Side-chain swaps in an antibody Fv against an arthropod collagen alpha-1(XI) chain-like protein

An arginine on a loop of the target, a collagen alpha-1(XI) chain-like protein from Arthropoda, sat among aromatic rings and acidic side chains from both chains of the starting antibody Fv.

Target sequence, possibly a single domain: MPYDAVYVYCNMSSGGETCVFPDIHSSQMPNIPWRKEGDKTDWYSNLRGGFKITYETVGPVQMNFLRLLSQNGYQNFTYTCINSAAWFNAKSNSYDMAVKFMGENSIQFSSEQGSPKVDVLVDGCKTRKSKSETVFEIRTNKLDSLPLTDFYPIDYGLPHQAFGFEVGPVCFK

Starting Fv: VH: QVQLVQSGAEVKKPGASVKVSCETSGYSFKYYEISWVRQAPGHGLEWMGWINPLKGDTNYAQKLQGRVTMTTDTSTSTAYMELRSLRSDDTAVYYCARAPPPQFYLDYWGQGTLVTVSS VL: DIQMTQSPSSVSASVGDRVTITCRASQGIDSYLAWFQHKPGKAPKLLIYAASSLQSGVPSRFSGSGSGTDFTLTISSLQPEDFATYYCQQYYKEPYTFGQGTRLEIK

Here is the predicted structure of the unmutated complex.
Amino acid sequence: MPYDAVYVYCNMSSGGETCVFPDIHSSQMPNIPWRKEGDKTDWYSNLRGGFKITYETVGPVQMNFLRLLSQNGYQNFTYTCINSAAWFNAKSNSYDMAVKFMGENSIQFSSEQGSPKVDVLVDGCKTRKSKSETVFEIRTNKLDSLPLTDFYPIDYGLPHQAFGFEVGPVCFK
Amino acid sequence: QVQLVQSGAEVKKPGASVKVSCETSGYSFKYYEISWVRQAPGHGLEWMGWINPLKGDTNYAQKLQGRVTMTTDTSTSTAYMELRSLRSDDTAVYYCARAPPPQFYLDYWGQGTLVTVSS
Amino acid sequence: DIQMTQSPSSVSASVGDRVTITCRASQGIDSYLAWFQHKPGKAPKLLIYAASSLQSGVPSRFSGSGSGTDFTLTISSLQPEDFATYYCQQYYKEPYTFGQGTRLEIK
């Protein structure tokens, strides 16, 4: 059995939620003009230079322990952009460029009907213009779907496009 | 500080193989690609390929496909380049260089390893 | 393969001079262009990446410009330590090709 301390953030002012930060090397990326081969998109972890978002500081056993002690969880994800839609595409008046998310147990979050809910707190990227951001919140009582481990960007690959991201802590309560 | 330190000069006969090492320090080895570049005497620089230590994937210059193998050892933060079936025109200084994601420009280079192929 | 052509092949200049080296790509490479300084017996040193971004620790007398196919490295006031061979490299499409080099000599 591990003897290591569990390294978590406790937010007592919010009623005692416990938060786990992603590993620092996987938690963010500045705006980069990501390239795609032909018209093919892919999961961020499959892009050259991409990677999965990891939580090795806590590890899977301790993460599951936090889930078992909780009823609800949430995690924020910020998509930063230059000429790159993240959710709503104001030009096409649709969600054709909406990012997808991958959680644990291969559970995906998307804009499609029937998908687990994705809340968009700020959608600055919808106009596909200068530097902005879109802030997502995944809030669920299906705790085995958290934390987020990957995302699927859509609107990139043209010369004047860029995206980056910042992954918030996964919080259980 | 970032450092890349390469193995010493080698003299080889045609048909032999050479394996050059590139020991790194001062950064998180597995999160940066390593590219290999060579320069034959009197010639410019020639890109040979890259390896991603985290994922293990590689991409080699087409002219070297089948003769080159790039590997890493994360426990020693060391990259390796092996070139097989050596020819006299493989005589060159071989460099390793770090390529930070996601743009992969070559920001820090090793000191170079002279490989001489002569009969 | 994308061909990178540098001009001039060599230049003689004095300390304090302004020197301009150009690099042309055979097809568009956006801003995926780096400049390197190379002295005999030493490792190449990155000066400029993304066509115009100055690498940390590189003196501000070095600057880069251009996009697409035509690129320029400028040294605004030569110093004694700047005499070297300079290379451009495209990192837009594999194989990542280098220019043939420009040798900068003391006059």
């Amino acid at each position: 059995m591990p003897y290591d301390a569990v390294y978590v953030y406790c937010n007592m002012s919010s009623g005692g939620e416990t938060c786990v930060f992603p590993d620092i090397h996987s938690s963010q990326m500045p705006n980069i003009p990501w390239r795609k081969e032909g018209d093919k998109t892919d999961w961020y972890s499959n892009l050259r230079g991409g990677f999965k978002i990891t939580y090795e500081t806590v590890g899977p056993v301790q993460m599951n322990f936090l889930r078992l002690l909780s009823q609800n969880g949430y995690q924020n994800f910020t998509y930063t952009c230059i000429n790159s839609a993240a959710w709503f595409n104001a030009k096409s008046n649709s969600y054709d460029m909406a990012v997808k998310f991958m959680g644990e147990n291969s559970i995906q979050f998307s804009s499609e009907q029937g998908s687990p809910k994705v809340d968009v707190l700020v959608d600055g990227c919808k106009t596909r213009k200068s530097k902005s951001e879109t802030v997502f919140e995944i809030r669920t009582n299906k705790l085995d779907s958290l934390p987020l481990t990957d995302f699927y960007p859509i609107d990139y690959g043209l010369p004047h496009q860029a995206f980056g991201f910042e992954v918030g802590p996964v919080c259980f309560k | 500080q970032v450092q890349l330190v390469q193995s010493g000069a080698e003299v080889k006969k045609p048909g032999a193989s050479v394996k050059v090492s590139c020991e790194t320090s001062g950064y998180s080895f597995k999160y940066y690609e390593i590219s290999w570049v060579r320069q034959a005497p009197g010639h410019g620089l020639e890109w040979m390929g890259w390896i991603n230590p985290l994922k293990g994937d590689t991409n080699y210059a087409q002219k070297l496909q089948g003769r080159v193998t790039m590997t890493t050892d994360t426990s020693t933060s060391t990259a390796y380049m092996e070139l097989r079936s050596l020819r006299s025109d493989d005589t060159a200084v071989y460099y390793c260089a770090r390529a930070p994601p996601p743009q992969f420009y070559l920001d820090y280079w090793g000191q170079g390893t002279l490989v001489t192929v002569s009969s | 393969d994308i061909q990178m052509t540098q001009s001039p092949s060599s230049v003689s200049a004095s300390v304090g001079d302004r020197v301009t080296i150009t690099c042309r790509a055979s097809q568009g490479i956006d801003s995926y262009l780096a400049w390197f300084q190379h002295k005999p017996g030493k490792a190449p040193k990155l000066l400029i990446y993304a066509a115009s971004s100055l690498q940390s620790g590189v003196p501000s007398r070095f600057s880069g410009s251009g996009s697409g196919t035509d690129f320029t490295l400028t040294i605004s006031s030569l110093q004694p330590e700047d005499f070297a061979t300079y290379y451009c490299q495209q990192y837009y499409k594999e194989p990542y090709t280098f220019g043939q080099g420009t040798r900068l000599e003391i006059k």

Binder residues are marked HC (heavy chain) or LC (light chain), and numbering runs sequentially along each chain. All structures and changes in binding were computed, and none was checked by measurement.

That arginine, target Arg48, formed salt bridges with HC Glu33 and LC Glu94 and lay against HC Trp50, HC Phe104 and LC Tyr96. The light chain also met a second target loop around Arg35, while HC Pro102 rested on target Met29, Ile32 and Trp34.

Mutant 1. HC K55E and HC F104L were evaluated together, and the prediction for binding was strongly unfavorable. HC Lys55, in CDR-H2, had hydrogen-bonded to the backbone of target Ser45, Leu47 and Gly50, while HC Phe104, in CDR-H3, had covered target Arg48 and Gly49. The mutant could not be placed reliably. Glutamate cannot donate hydrogen bonds to carbonyls and leucine lacks a flat face, so either swap could have been responsible.

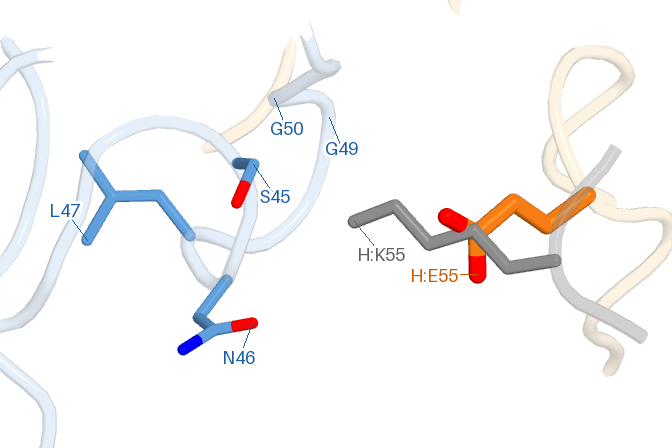
HC K55E beside target Ser45, Leu47 and Gly50, with the old side chain gray, the new one orange and target residues blue. Throughout, dashed lines are the polar contacts of just the one model drawn; a bond that most other predictions lack is treated as absent in the text.

Mutant 2. Our model estimated that HC F104W greatly diminished binding. The phenyl ring had lain across target Arg48 and Gly49, and with tryptophan no dependable pose emerged. Glycine lets a ring approach the backbone closely, so there may have been no room for the larger indole.

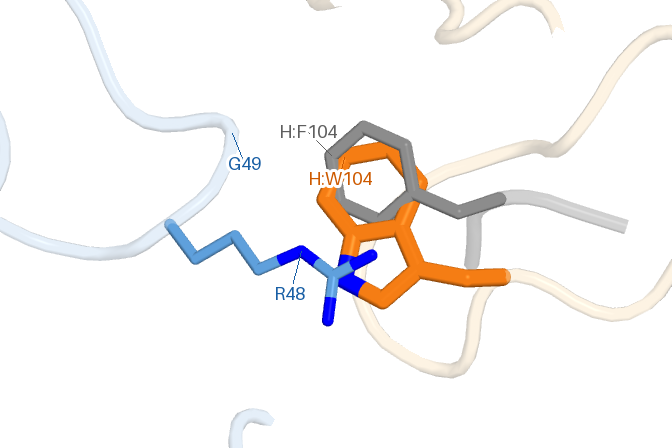
HC F104W beside target Arg48 and Gly49.

Mutant 3. When introduced into this binder, HC Y31R was predicted to impair binding severely. The CDR-H1 tyrosine had leaned on target His25, and the arginine mutant had no well-defined placement. A flexible, charged chain was presumably a poor substitute for a ring against the histidine.

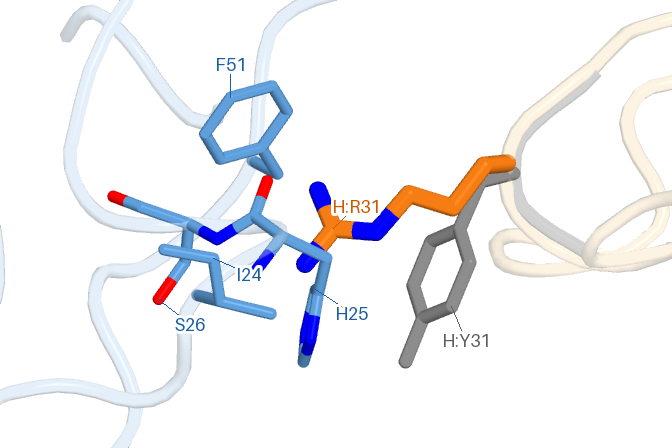
HC Y31R laid onto the earlier design's pose, near target His25, Ser26 and Phe51.

Mutant 4. With LC Y96L, predicted binding went down. This CDR-L3 tyrosine had given target Arg48 both a hydrogen bond and a surface to lie against. The new arrangement was uncertain, but leucine has neither the hydroxyl nor the ring, which could account for the loss.

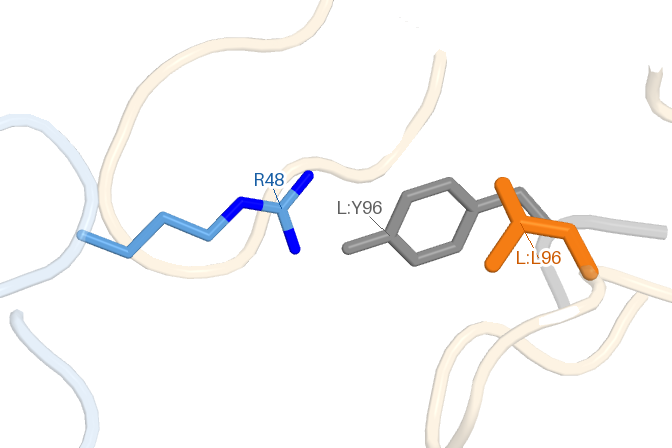
LC Y96L beside target Arg48.

Mutant 5. HC Y31E with LC Y32P probably impaired binding, according to the model. HC Tyr31 had touched target His25, and LC Tyr32, in CDR-L1, had hydrogen-bonded to the backbone of target Pro33 while resting against Arg35. No reliable complex was obtained. Both rings were gone and proline may have distorted its loop, but these effects could not be separated.

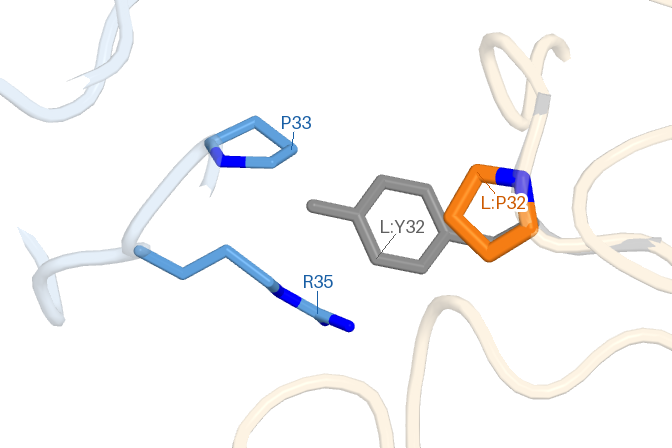
LC Y32P laid onto the earlier design's pose, near target Pro33 and Arg35.

Mutant 6. For HC N52F, the computed call on binding was strongly favorable. The CDR-H2 asparagine had made no lasting contact, whereas phenylalanine settled on target Gly49, plausibly covering backbone that glycine leaves exposed. Elsewhere, HC Gln103 gained a hydrogen bond to the backbone of target Pro33 as LC Tyr32 lost its own. LC Asp30 reached target Pro159, and LC Tyr92 stopped packing against target Arg35. This mutant replaced the starting Fv as the running best.

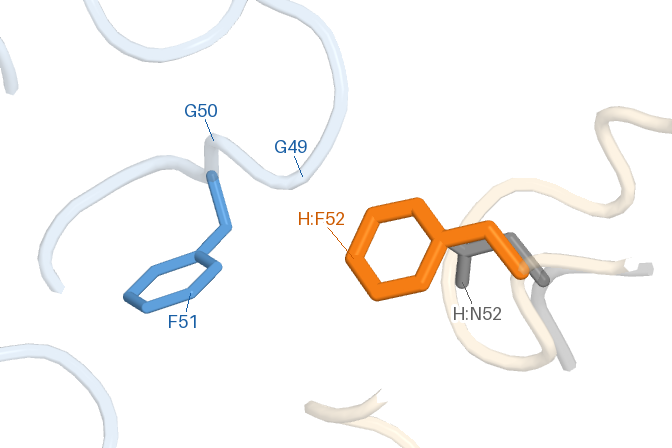
HC N52F beside target Gly49, Gly50 and Phe51.

Mutant 7. Our model estimated that HC Y31P sharply diminished binding. In the running best, the tyrosine spanned target His25, Ser26 and Phe51, and with proline the pose was unresolved. As with arginine and glutamate here, losing the aromatic face was a likely cost, perhaps compounded by proline's restricted backbone.

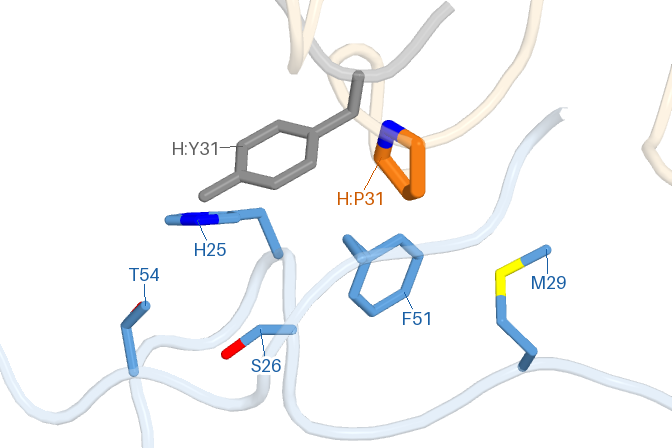
HC Y31P beside target His25, Ser26 and Phe51.

Mutant 8. Introduced together, HC P102F and HC F104A were predicted to weaken binding greatly. The proline had fitted against target Ile32 and Trp34, and the phenylalanine against target Arg48 and Gly49. No trustworthy geometry came back. CDR-H3 had gained bulk and lost rigidity at one position while losing a ring at the other, and either change might have spoiled its fit.

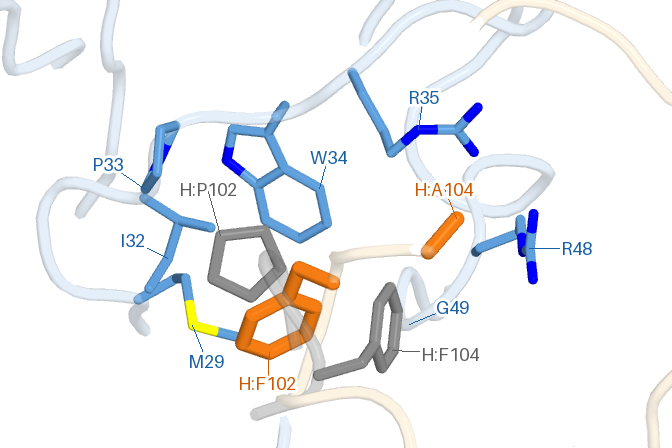
HC P102F and HC F104A near target Ile32, Trp34, Arg48 and Gly49.

Mutant 9. With LC Y92R and LC E94D, both in CDR-L3, predicted binding went up. The shorter LC Asp94 kept the salt bridge to target Arg48. LC Tyr92 had made a backbone hydrogen bond to target Arg35, whereas the new arginine only grazed target Arg35 and Lys36. These contacts did not explain the gain, and neither swap could be credited alone. Both entered the running best.

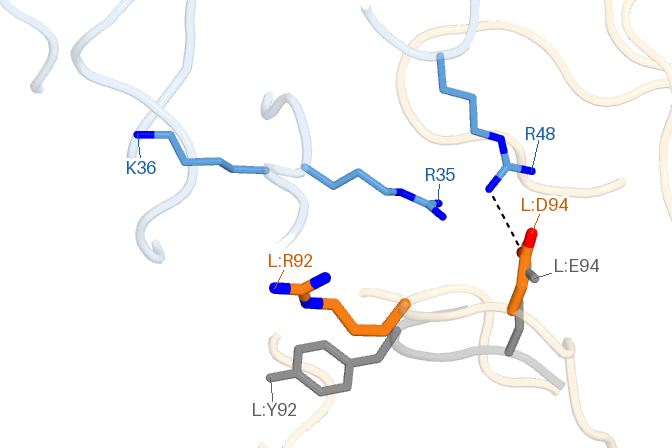
LC Y92R and LC E94D near target Arg35, Lys36 and Arg48.

Mutant 10. HC F52T probably impaired binding, and by a wide margin in the calculation. The ring had covered target Gly49, while threonine, like the original asparagine, found no stable contact. Both small polar residues had now fared much worse than phenylalanine, suggesting that this position needed enough reach and surface to meet the glycine.

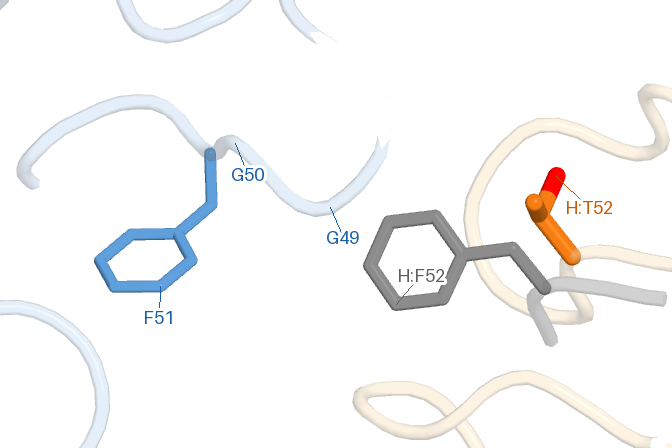
HC F52T beside target Gly49, Gly50 and Phe51.

Mutant 11. HC K55V was assessed, and the predicted effect on binding was strongly unfavorable. Valine had no way to reproduce the lysine's hydrogen bonds to the backbone of target Ser45, Leu47 and Gly50, and the complex was poorly defined. That turn apparently suited a long side chain bringing a positive amino group to its carbonyls.

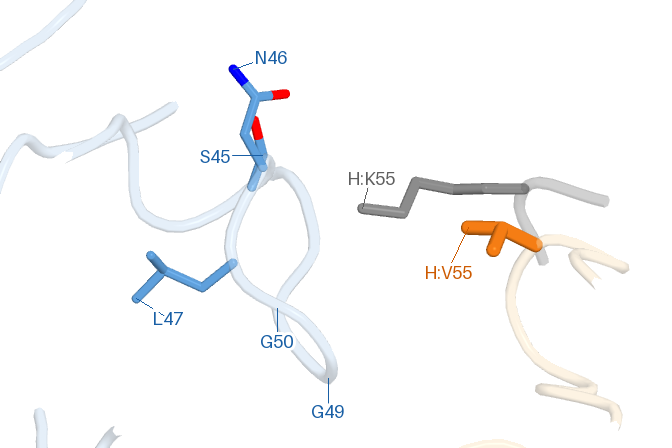
HC K55V beside target Ser45, Leu47 and Gly50.

Mutant 12. Our model estimated that HC F104Q with LC Y32W greatly diminished binding. The glutamine stayed against target Arg48 and hydrogen-bonded to Arg35 but left Gly49. The tryptophan lay on target Pro33 and Arg35, which the tyrosine had only brushed. New packing also joined HC Pro101 to target Gly49, HC Gln103 to target Pro33, and LC Tyr96 to target Arg48. Added contacts were evidently no guarantee of a better design, though this pair alone could not show which swap was costly.

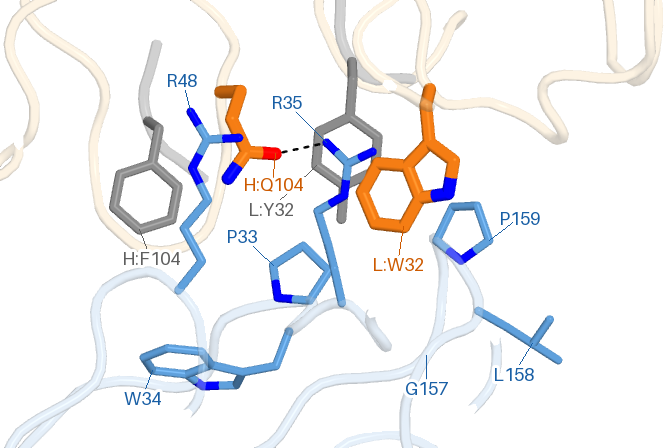
LC Y32W and HC F104Q near target Pro33, Trp34, Arg35 and Arg48.

Mutant 13. When introduced alone, LC Y32W was predicted to improve binding. Where tyrosine had skimmed target Pro33, Trp34 and Arg35, the broader indole packed along that stretch. HC Pro102 gained a main-chain hydrogen bond with the backbone of target Arg35, and LC Ser31 met target Pro159. The swap joined the running best, and its result pointed to HC F104Q as the liability in the previous mutant.

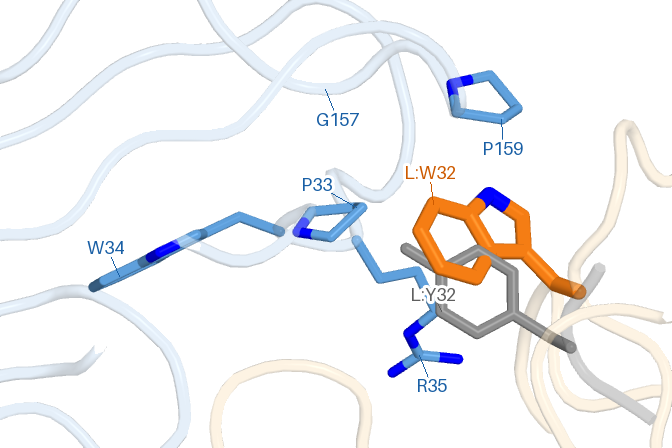
LC Y32W beside target Pro33, Trp34, Arg35 and Pro159.

Mutant 14. With HC F104I, predicted binding fell steeply. Isoleucine touched target Arg35 and Arg48 but gave up Gly49, which HC Pro101 took over while leaving target Met29. The backbone hydrogen bonds from HC Pro102 and HC Gln103 to target Arg35 disappeared. Phenylalanine therefore seemed to seat the whole of CDR-H3, consistent with the poor showing of every mutant that replaced it.

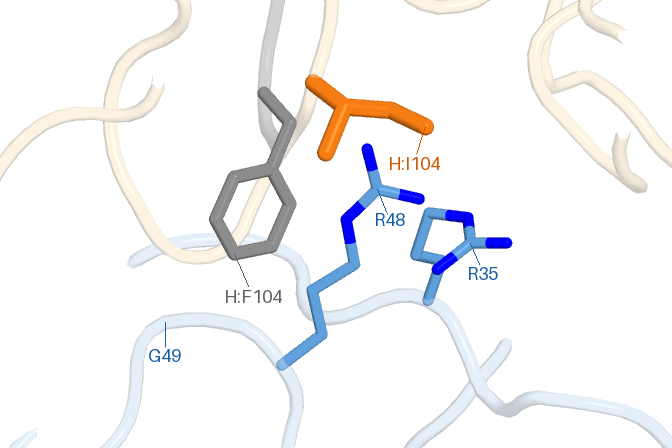
HC F104I beside target Arg35, Arg48 and Gly49.

Mutant 15. HC P101I with LC W32Q probably impaired binding severely, as modelled. The isoleucine contacted target Gly49 in place of the proline's partner, Met29, and the glutamine kept no steady hold on target Pro33, Trp34 or Arg35. HC Phe52 reached target Phe51, but HC Glu33 lost its packing against target Arg48, and HC Pro102 and HC Gln103 lost hydrogen bonds to the target backbone at Arg35 and Pro33. Either swap could have unsettled CDR-H3.

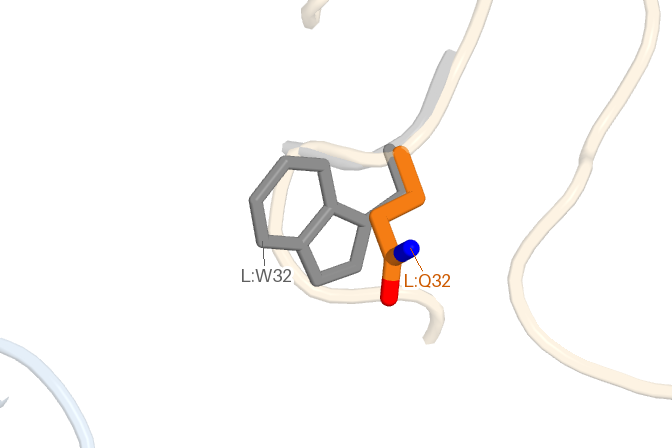
LC W32Q, with the old binder laid onto the new pose.

Mutant 16. For LC W32D, the computed call on binding was strongly unfavorable. Aspartate traded the indole's broad packing for a salt bridge with target Arg35, and LC Arg92 came against that same arginine, bringing like charges together. HC Pro101 left target Met29, and the same CDR-H3 hydrogen bonds were lost as in the previous mutant. Covering this loop apparently mattered more than matching its charge.

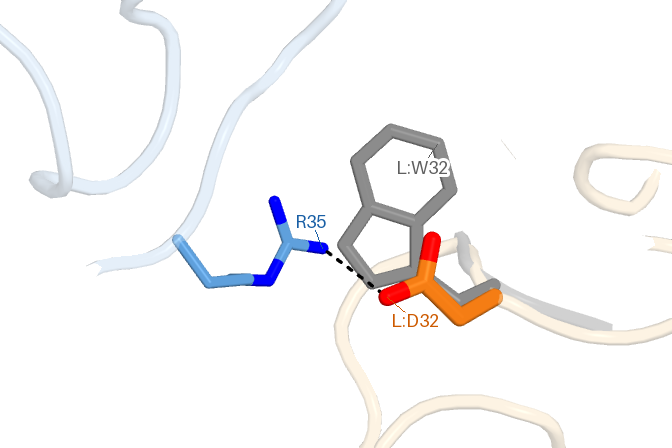
LC W32D beside target Arg35, with the old binder laid onto the new pose.

Mutant 17. Our model estimated that HC S28Q left binding about the same. The CDR-H1 serine had hydrogen-bonded to target His25, and glutamine packed against it instead, while LC Arg92 gained a hydrogen bond to the backbone of target Lys36. The exchange looked roughly even, and the swap was not carried forward.

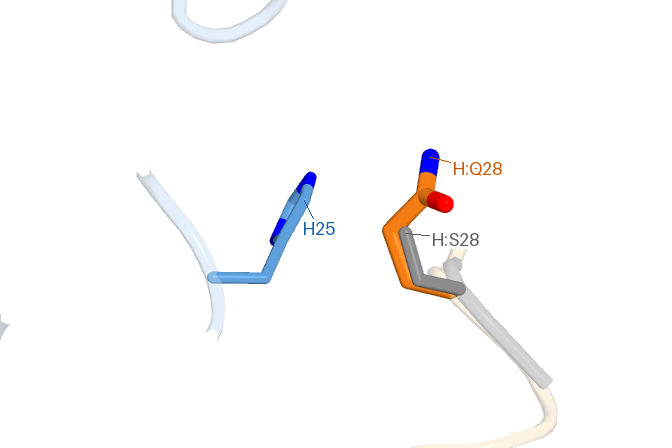
HC S28Q beside target His25.

The overall best was mutant 13, carrying HC N52F, LC Y32W, LC Y92R and LC E94D. It was predicted to bind far better than the starting Fv, and its interface was modelled with confidence.

Final Fv: VH: QVQLVQSGAEVKKPGASVKVSCETSGYSFKYYEISWVRQAPGHGLEWMGWIFPLKGDTNYAQKLQGRVTMTTDTSTSTAYMELRSLRSDDTAVYYCARAPPPQFYLDYWGQGTLVTVSS VL: DIQMTQSPSSVSASVGDRVTITCRASQGIDSWLAWFQHKPGKAPKLLIYAASSLQSGVPSRFSGSGSGTDFTLTISSLQPEDFATYYCQQYRKDPYTFGQGTRLEIK

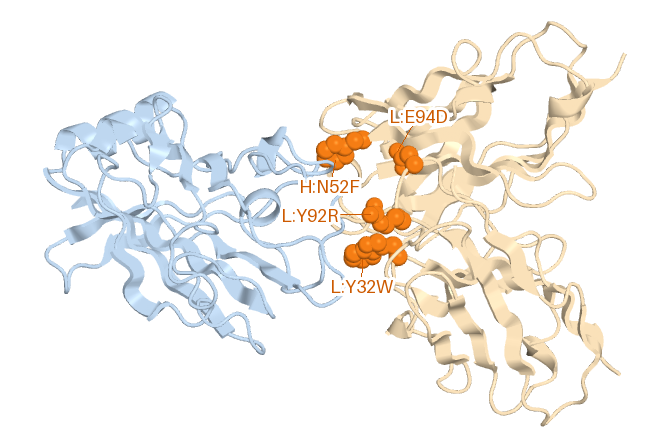
The whole final complex, with the target pale blue, the binder pale orange and the side chains that differ from the start shown as orange spheres.

Taken together, the predictions favored aromatic faces laid over two target loops. At target Arg48 and Gly49, they preferred phenylalanine at both HC 52 and HC 104, with HC Lys55 bonding to the neighboring backbone. HC Trp50 and the acids HC Glu33 and LC Asp94 surrounded the arginine. Along target Pro33 to Arg35, they favored tryptophan at LC 32 and a CDR-H3 shape that preserved the hydrogen bonds of HC Pro102 and HC Gln103. Near target His25 and Phe51, they favored keeping HC Tyr31, while HC 28 accepted serine or glutamine.

The predictions argued against larger, branched or polar replacements for HC Phe104, small polar residues at HC 52, and removal of HC Lys55 or the rings of HC Tyr31 and LC Tyr96. They also disfavored exchanging LC Trp32 for an acid, even one that formed a salt bridge with the target.